Researcher: This site mixes aromatic and aliphatic side chains with lysines and arginines, so a binder has to cover greasy surface while accommodating the charges around it. The target is an ETS domain-containing protein from Euteleostomi, and the design is a helical minibinder of 63 residues.

Target sequence: MMGGRALAGGVYGDPKFEDLQELPSSTAQCPLAAPRGTHLWEFIRDILIHPELNEGLMKWEDRREGVFKFLRSEAVAQLWGQKKKNSSMTYEKLSRAMRYYYKREILERVDGRRLVYKFGKNSSGWKEEEVLNRNKEL

Starting binder: PPSSRIEDLLDEIIFLIVFIADEMEKKGESLSIIEDLEKEFEEIQDDEEEMKKFIKKLKKILQ

The predicted pose of the binder on its target:
């Protein structure tokens, strides 16, 4: 976060988004370099499939169908903000961002339940068989 | 991985629009620009070069 910035574009005018192009080359040496968590939906997924990272942040509501719930929603937003060097991240902004995933079918709507989301058909890596298969390749 | 490049651009676009919307709401300005931006975003359809152009446009709006 460029905390001293005057304000116009201060939350985003940060080159941190473009720095992502440099990171992949430094991590290419590890077969398990997958959970780098550069995308919001992957960040959420990685918390859910790695219980050692999930200190009551989120839980599965329906593991088979990919339905999950935020338990500590502002803490998740803060962690995401730290990762993207954006100290002004809130759950309100994060939830607004997640709504754009519906058109991309990365998430599906879950009717009438706040804090509850469902992985869609264009997401990956969260199904038990996918997690198991990745572990077998170790 | 190549898909991670596209996803990076999508995340950047999404959050830029979210912050623009937040600024418009704070100022009490029309939401019509957000609707126009969302329509433009839909039309891009994972075209990396168009996404990069769109990101530059969004950054100018936030200035």
């Amino acid at each position: 976060m460029m905390g001293g910035r005057a304000l116009a574009g201060g939350v985003y005018g940060d080159p941190k988004f473009e720095d992502l192009q440099e990171l992949p080359s430094s991590t290419a040496q590890c077969p398990l370099a997958a959970p780098r968590g550069t995308h919001l939906w992957e960040f959420i997924r990685d918390i859910l499939i790695h219980p050692e990272l999930n200190e009551g942040l989120m839980k599965w509501e329906d593991r088979r169908e990919g339905v999950f719930k935020f338990l500590r929603s502002e803490a998740v937003a803060q962690l995401w903000g730290q990762k993207k060097k954006n100290s002004s991240m809130t759950y309100e902004k994060l939830s607004r961002a997640m709504r754009y995933y519906y058109k991309r079918e990365i998430l599906e709507r879950v009717d009438g339940r706040r804090l509850v989301y469902k992985f869609g058909k264009n997401s990956s890596g969260w199904k038990e068989e996918e997690v198991l298969n990745r572990n077998k390749e170790l | 991985p190549p898909s991670s490049r596209i996803e990076d651009l999508l995340d950047e676009i999404i959050f830029l629009i979210v912050f623009i919307a937040d600024e418009m709401e704070k100022k009490g300005e029309s939401l019509s620009i957000i609707e126009d931006l969302e329509k433009e975003f839909e039309e891009i359809q994972d075209d990396e070069e168009e996404m990069k152009k769109f990101i530059k446009k969004l950054k100018k709006i936030l200035q």

How do the two meet?

Modeller: Every structure and binding effect here is computed, not measured. On the binder's first helix, Ile14, Phe15 and Val18 lie across a target patch that includes Leu40, Trp80, Ala97 and Tyr100. Binder Glu7, Asp8 and Asp11 hydrogen-bond to target Trp41, His39 and Tyr101, respectively. The second helix and the loop after it meet target Tyr100, Lys103 and Arg104.

Researcher: The first trial combines Glu7→Asp and Ile14→Phe on the first helix with Glu42→Lys on the second. What happens?

Modeller: It ranks far worse, so the start remains the baseline. No reliable bound arrangement emerges. Binder Glu42 had a salt bridge to target Lys103, which a lysine might repel, while phenylalanine might crowd target Ala97 and Tyr100, and aspartate might fall short of Trp41. The trial cannot separate these possibilities.

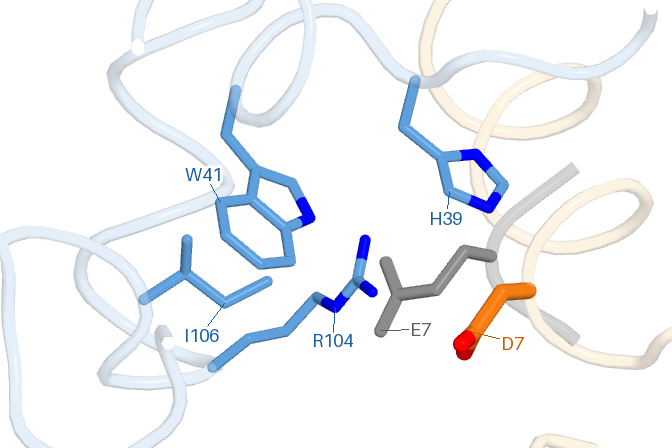
Glu7→Asp near target His39, Trp41, Arg104 and Ile106, with the old side chain gray, the new one orange and target residues blue. Each close-up shows one of several predicted models, with close polar atoms joined by dashes; only those that persist from model to model count as bonds in the text.

Researcher: What about Glu7→Met alone?

Modeller: That is predicted to improve binding and becomes the baseline. The hydrogen bond to target Trp41 gives way to packing against His39 and Ile106, suggesting that a long nonpolar side chain suits this spot better than a carboxylate.

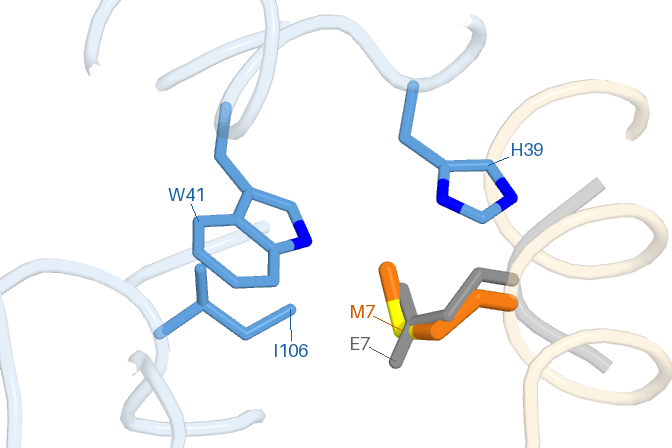
Glu7→Met beside target His39, Trp41 and Ile106.

Researcher: And Asp11→Glu, one helical turn along?

Modeller: It ranks better and is carried forward. Both acids touch target His39 and hydrogen-bond to the Leu40 backbone. Glutamate gives up the bond to target Tyr101 but reaches Trp80 and forms a salt bridge with Lys84. The binder shifts, bringing its Ala21 against target Arg96. The extra methylene may let the carboxylate hold the backbone while the helix settles more comfortably.

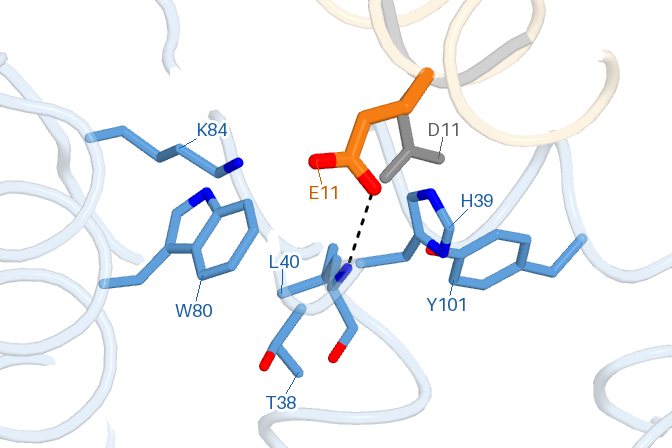
Asp11→Glu among target His39, Leu40, Trp80, Lys84 and Tyr101, with the old binder laid onto the new pose.

Researcher: How does Met7→Leu compare?

Modeller: It is a far poorer predicted binder, so methionine stays. The pose moves, and leucine only grazes target His39 and loses Ile106. Being hydrophobic is apparently not enough, and the shorter, branched side chain probably lacks the reach.

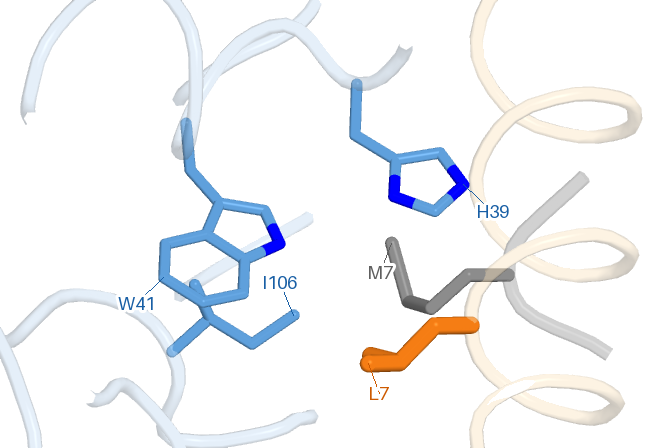
Met7→Leu beside target His39, Trp41 and Ile106.

Researcher: What does Asp8→Thr do next door?

Modeller: The ranking is about the same, and the edit is not kept. Threonine preserves the hydrogen bond to target His39 but loses a salt bridge to Arg36, and a shift takes binder Ala21 off target Arg96. Neither lost contact seems essential here.

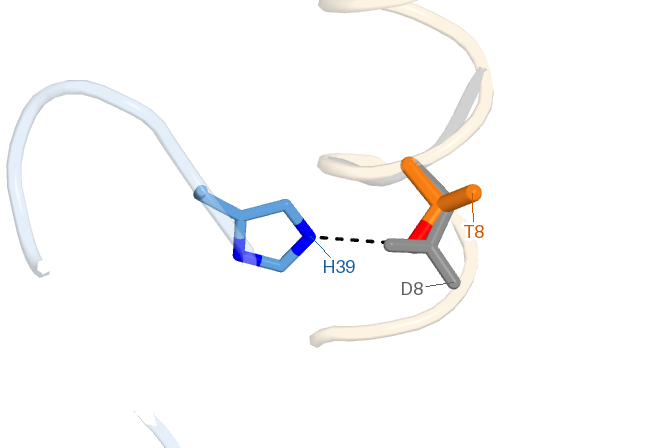
Asp8→Thr beside target His39, with the old binder laid onto the new pose.

Researcher: And Glu11→Ile?

Modeller: The calculation strongly disfavors it, and glutamate stays. There is no trustworthy pose to inspect, but an isoleucine side chain cannot reproduce the hydrogen bond to the target's Leu40 backbone or the salt bridge to Lys84, which may explain the drop.

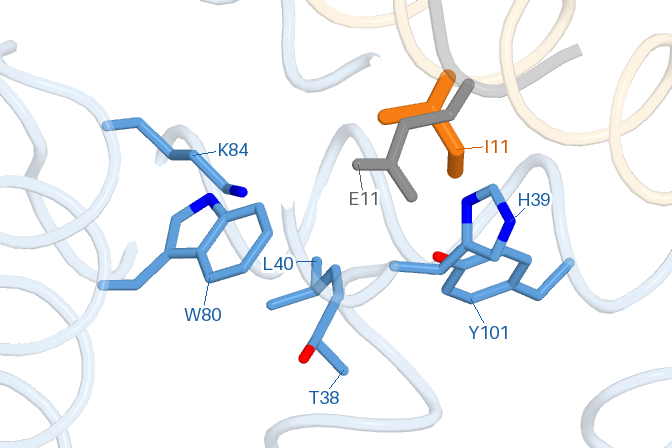
Glu11→Ile among target His39, Leu40, Trp80, Lys84 and Tyr101.

Researcher: What about a small polar residue there, Glu11→Ser?

Modeller: That also ranks far worse and is dropped. Of glutamate's contacts, only a faint touch on target His39 survives. The shifted binder gains contacts elsewhere, including its Met7 on target Trp41, but they evidently do not compensate. Serine is probably too short to reach the target's Leu40 backbone.

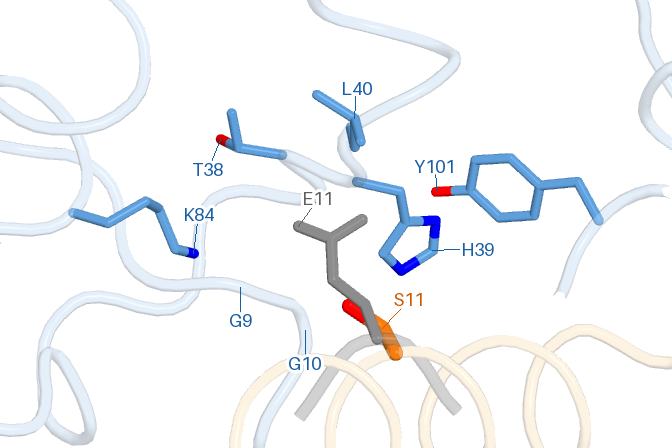
Glu11→Ser near target His39, Leu40, Lys84 and Tyr101.

Researcher: How does Leu16→Phe fare, farther along the first helix?

Modeller: It is predicted to impair binding severely, so leucine remains. Leucine had no stable contact with the target, whereas phenylalanine finds target Pro31. The binder moves, its Phe15 and Phe19 both leave target Met89, and Phe19 also leaves target Asn86. The new contact may draw the helix away from more useful ones.

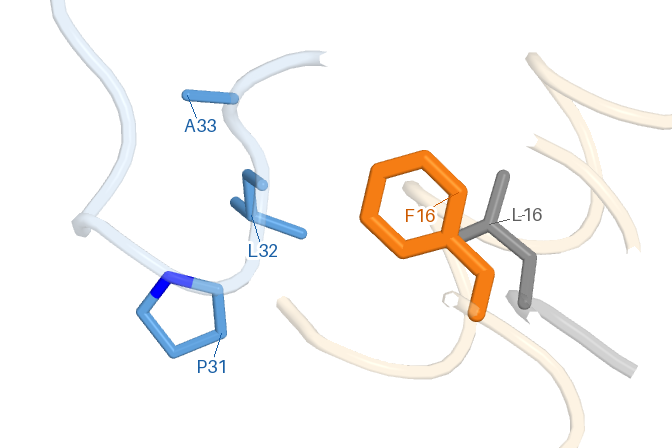
Leu16→Phe near target Pro31, Leu32 and Ala33.

Researcher: And Asp46→Asn, in the loop after the second helix?

Modeller: The calculation is essentially indifferent, and the baseline stands. A salt bridge to target Arg104 becomes a hydrogen bond to the same residue, so a full charge seems unnecessary here.

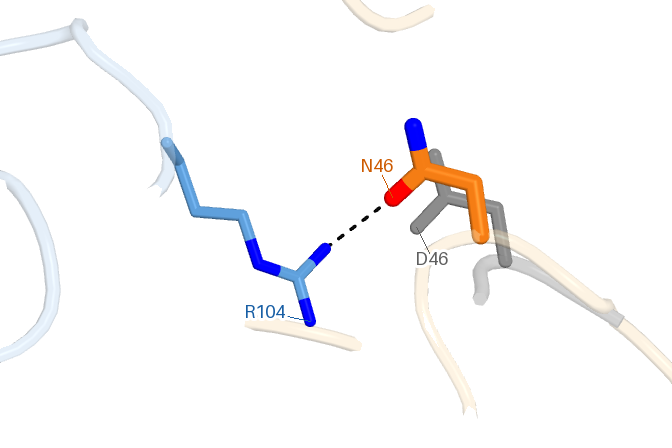
Asp46→Asn beside target Arg104.

Researcher: Next come Ser4→Arg and Ile17→Leu on the first helix, with Glu42→Asp on the second. What is the result?

Modeller: This is a better predicted binder, and all three edits enter the baseline. Serine hardly reached target His39. Arginine lies against it and hydrogen-bonds to it, bonds to the target's Gly37 backbone, and forms a salt bridge with the target's own Glu42. Leu17 rests on target Tyr100, which isoleucine only brushed. Binder Asp42 still touches target Lys103 but lacks the salt bridge. As the pose shifts, binder Met7 moves from target His39 to Trp41. Arginine's network is an appealing explanation, but no edit is isolated.

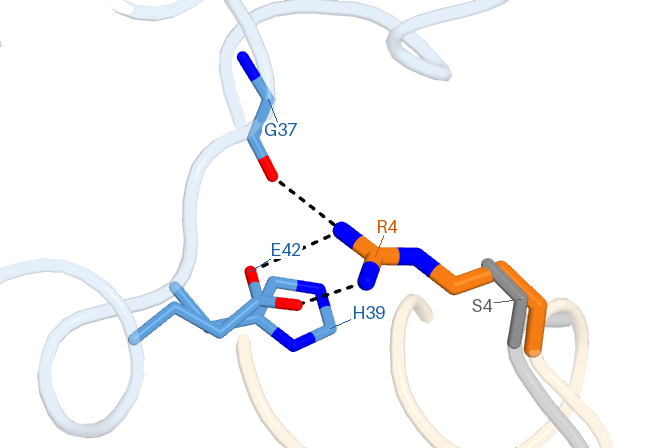
Ser4→Arg near target Gly37, His39 and Glu42, with the old binder laid onto the new pose.

Researcher: On that baseline, what does Glu11→Thr do?

Modeller: It ranks far worse and is discarded. Here glutamate hydrogen-bonds to both the Leu40 backbone and Tyr101 of the target. Threonine makes neither bond and scarcely meets target His39, and the displaced binder loses the salt bridge from its Glu38 to target Arg96. Again, a short hydroxyl side chain seems no substitute for the carboxylate.

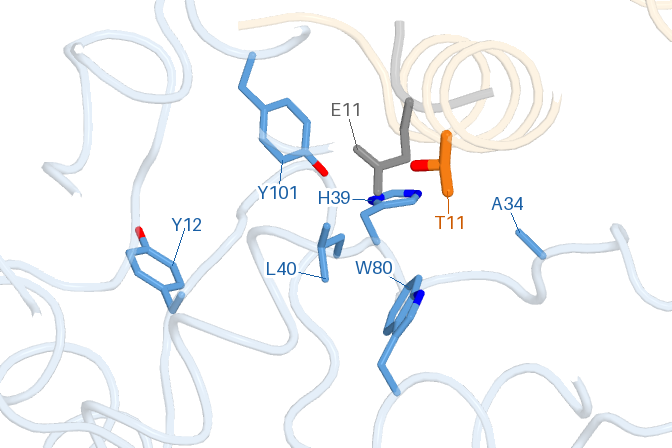
Glu11→Thr among target His39, Leu40, Trp80 and Tyr101.

Researcher: And Met7→Trp?

Modeller: Predicted binding is about unchanged, so methionine is retained. Tryptophan keeps target Ile106 and exchanges Trp41 for Arg104 and Asn122. Methionine and tryptophan both reach Ile106, while glutamate and leucine did not, which suggests that this contact matters.

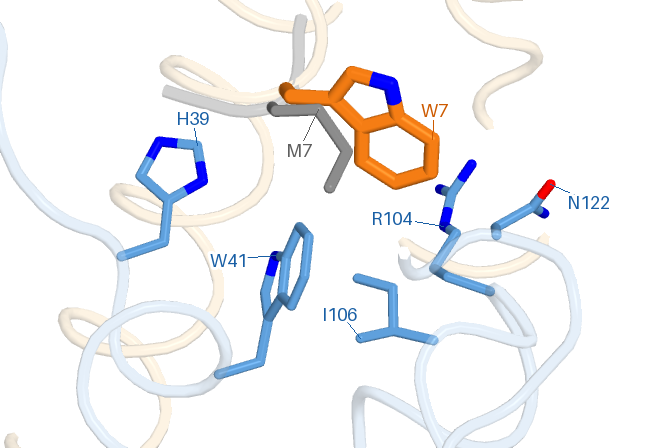
Met7→Trp among target Trp41, Arg104, Ile106 and Asn122.

Researcher: What about Asp8→Thr and Leu17→Val together with the loop edit Gln45→Asp?

Modeller: The set is strongly disfavored by the calculation, and none of it is kept. Thr8 loses the hydrogen bond to target His39, and the smaller Val17 only skims target Tyr100. Asp45 gains a salt bridge to target Lys103, but in the shifted pose binder Arg4 also loses its bond to His39. Asp8→Thr alone was neutral on an earlier baseline, which points toward the other edits or the combination without settling the cause.

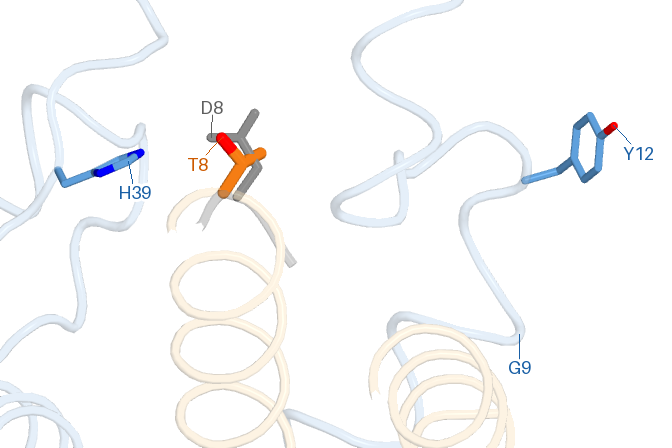
Asp8→Thr near target Gly9, Tyr12 and His39.

Researcher: How do Glu12→Lys and Phe19→Tyr on the first helix fare with Lys59→Phe on the third?

Modeller: They rank about level with the baseline, which stays. Position 12 loses its contact with target Phe17. Tyr19 keeps target Met89 and adds a hydrogen bond to Asn86, while Phe59 finds target Leu20. The gains and the loss may cancel, or each may matter little.

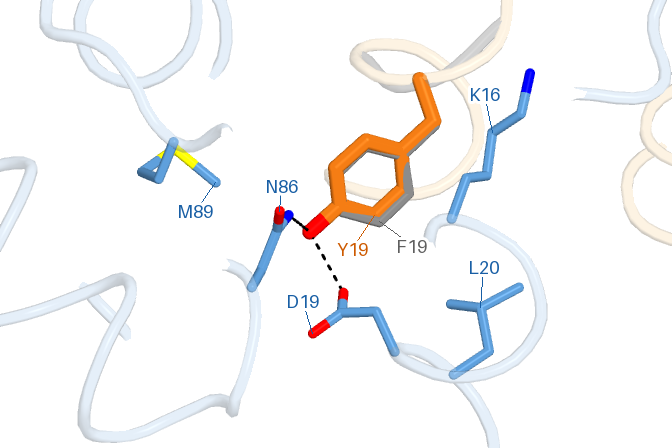
Phe19→Tyr near target Leu20, Asn86 and Met89, with the old binder laid onto the new pose.

Researcher: And Asp42→Tyr on the binder's second helix?

Modeller: It is neither favored nor disfavored, so aspartate remains. Tyrosine keeps target Lys103, adds a backbone hydrogen bond with it and touches Tyr100. Meanwhile binder Phe41 leaves target Arg104 for Tyr100, in what looks like an even trade.

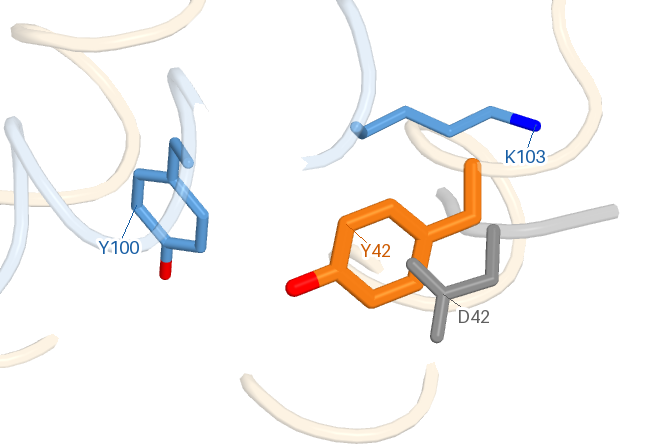
Asp42→Tyr beside target Tyr100 and Lys103.

Researcher: What comes of Arg4→Lys, Glu11→Tyr and Glu12→Phe together?

Modeller: They make a far poorer predicted binder and are not carried forward. Tyr11 lies against target His39, Trp41, Tyr101 and Ile106, and Phe12 against target Ala33, Ala34 and Pro35. However, the bond to the target's Leu40 backbone is gone, Lys4 keeps none of arginine's contacts, and binder Phe15 leaves Leu40. Added aromatic packing apparently cannot cover these losses, though no single edit can be blamed.

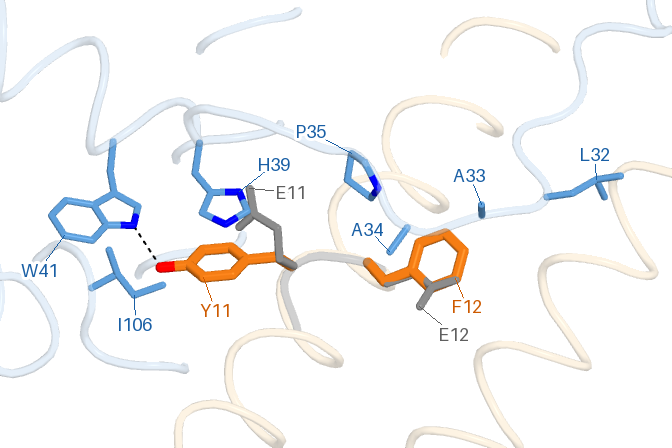
Glu11→Tyr and Glu12→Phe near target Ala33, Ala34, Pro35, His39, Trp41 and Ile106, with the old binder laid onto the new pose.

Researcher: What does Leu10→Gln do on the first helix?

Modeller: It is favored by the calculation and joins the baseline. Both side chains rest on target Arg104, so the local contacts do not explain the gain. Elsewhere, binder Glu11 adds packing on target Tyr101, and binder Asp42 gains a salt bridge to Arg104. A polar amide may be a more suitable neighbour for that arginine.

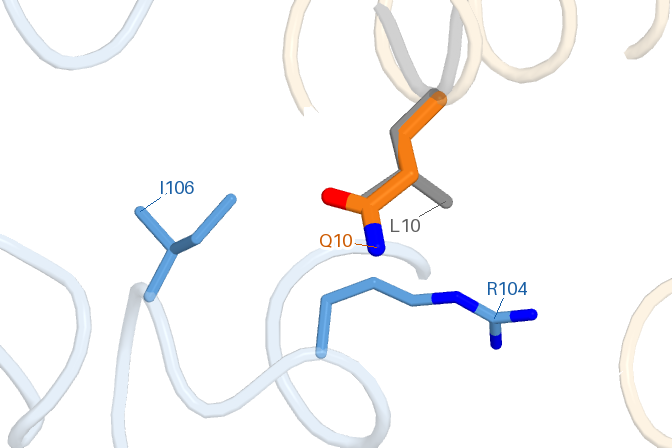
Leu10→Gln beside target Arg104 and Ile106.

Researcher: And Glu11→His and Phe15→Met, with Leu31→Met in the loop after the first helix?

Modeller: That ranks worse, leaving the baseline as it is. Histidine touches target His39 and Trp80 but loses the hydrogen bonds to Leu40 and Tyr101. Met15 keeps target Leu40 without the ring's contacts to Trp80 and Ala97, and Met31 only brushes target Arg96. Lost hydrogen bonds and thinner packing could both contribute.

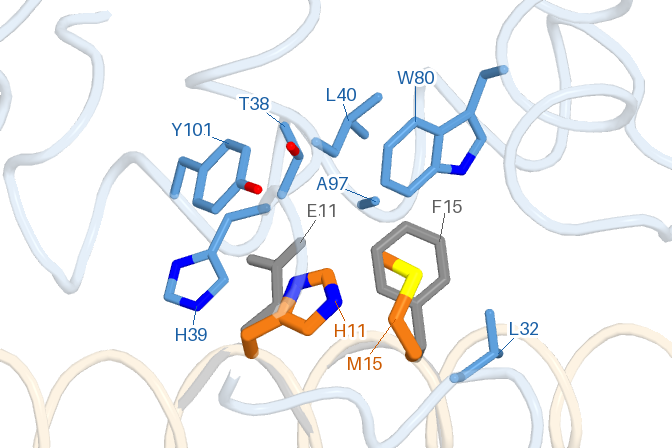
Glu11→His and Phe15→Met among target His39, Leu40, Trp80, Ala97 and Tyr101, with the old binder laid onto the new pose.

Researcher: Which design is best overall?

Modeller: The one carrying Ser4→Arg, Glu7→Met, Leu10→Gln, Asp11→Glu, Ile17→Leu and Glu42→Asp. It ranks far better than the start, and its interface is predicted with confidence.

Final binder: PPSRRIMDLQEEIIFLLVFIADEMEKKGESLSIIEDLEKEFDEIQDDEEEMKKFIKKLKKILQ

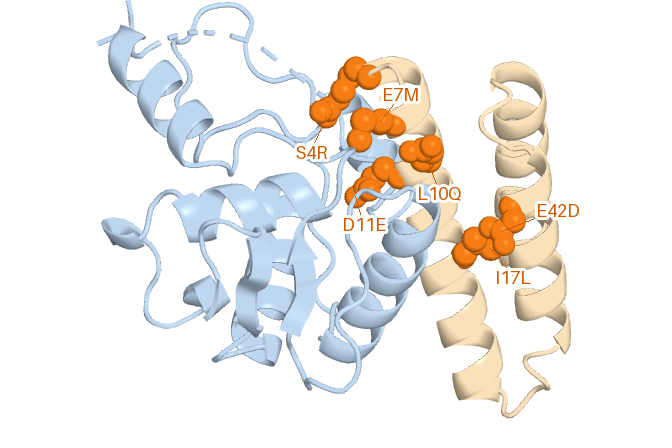
The final complex, with the target pale blue, the binder pale orange and the side chains that differ from the start as orange spheres.

Researcher: So what does this target want from a binder?

Modeller: The predictions most clearly favor glutamate at binder position 11, reaching the target's Leu40 backbone and Tyr101. At position 7 they favor a hydrophobic side chain long enough to meet target Ile106, and at position 10, glutamine over leucine beside target Arg104. Binder Arg4, Leu17 and Asp42 are favored as a group.

Binder Ile14, Phe15 and Val18 form the modelled hydrophobic centre over target Leu40, Trp80, Ala97 and Tyr100, although none was varied alone. Around it, binder Asp22, Glu38 and Asp42 pair with target Lys93, Arg96, Lys103 and Arg104. Binder positions 8, 42 and 46 each tolerate an uncharged polar replacement.

The predictions argue against short hydroxyl or nonpolar side chains at position 11, leucine at 7 and phenylalanine at 16, and more generally against new contacts that come at the cost of the first helix's existing hold on the target.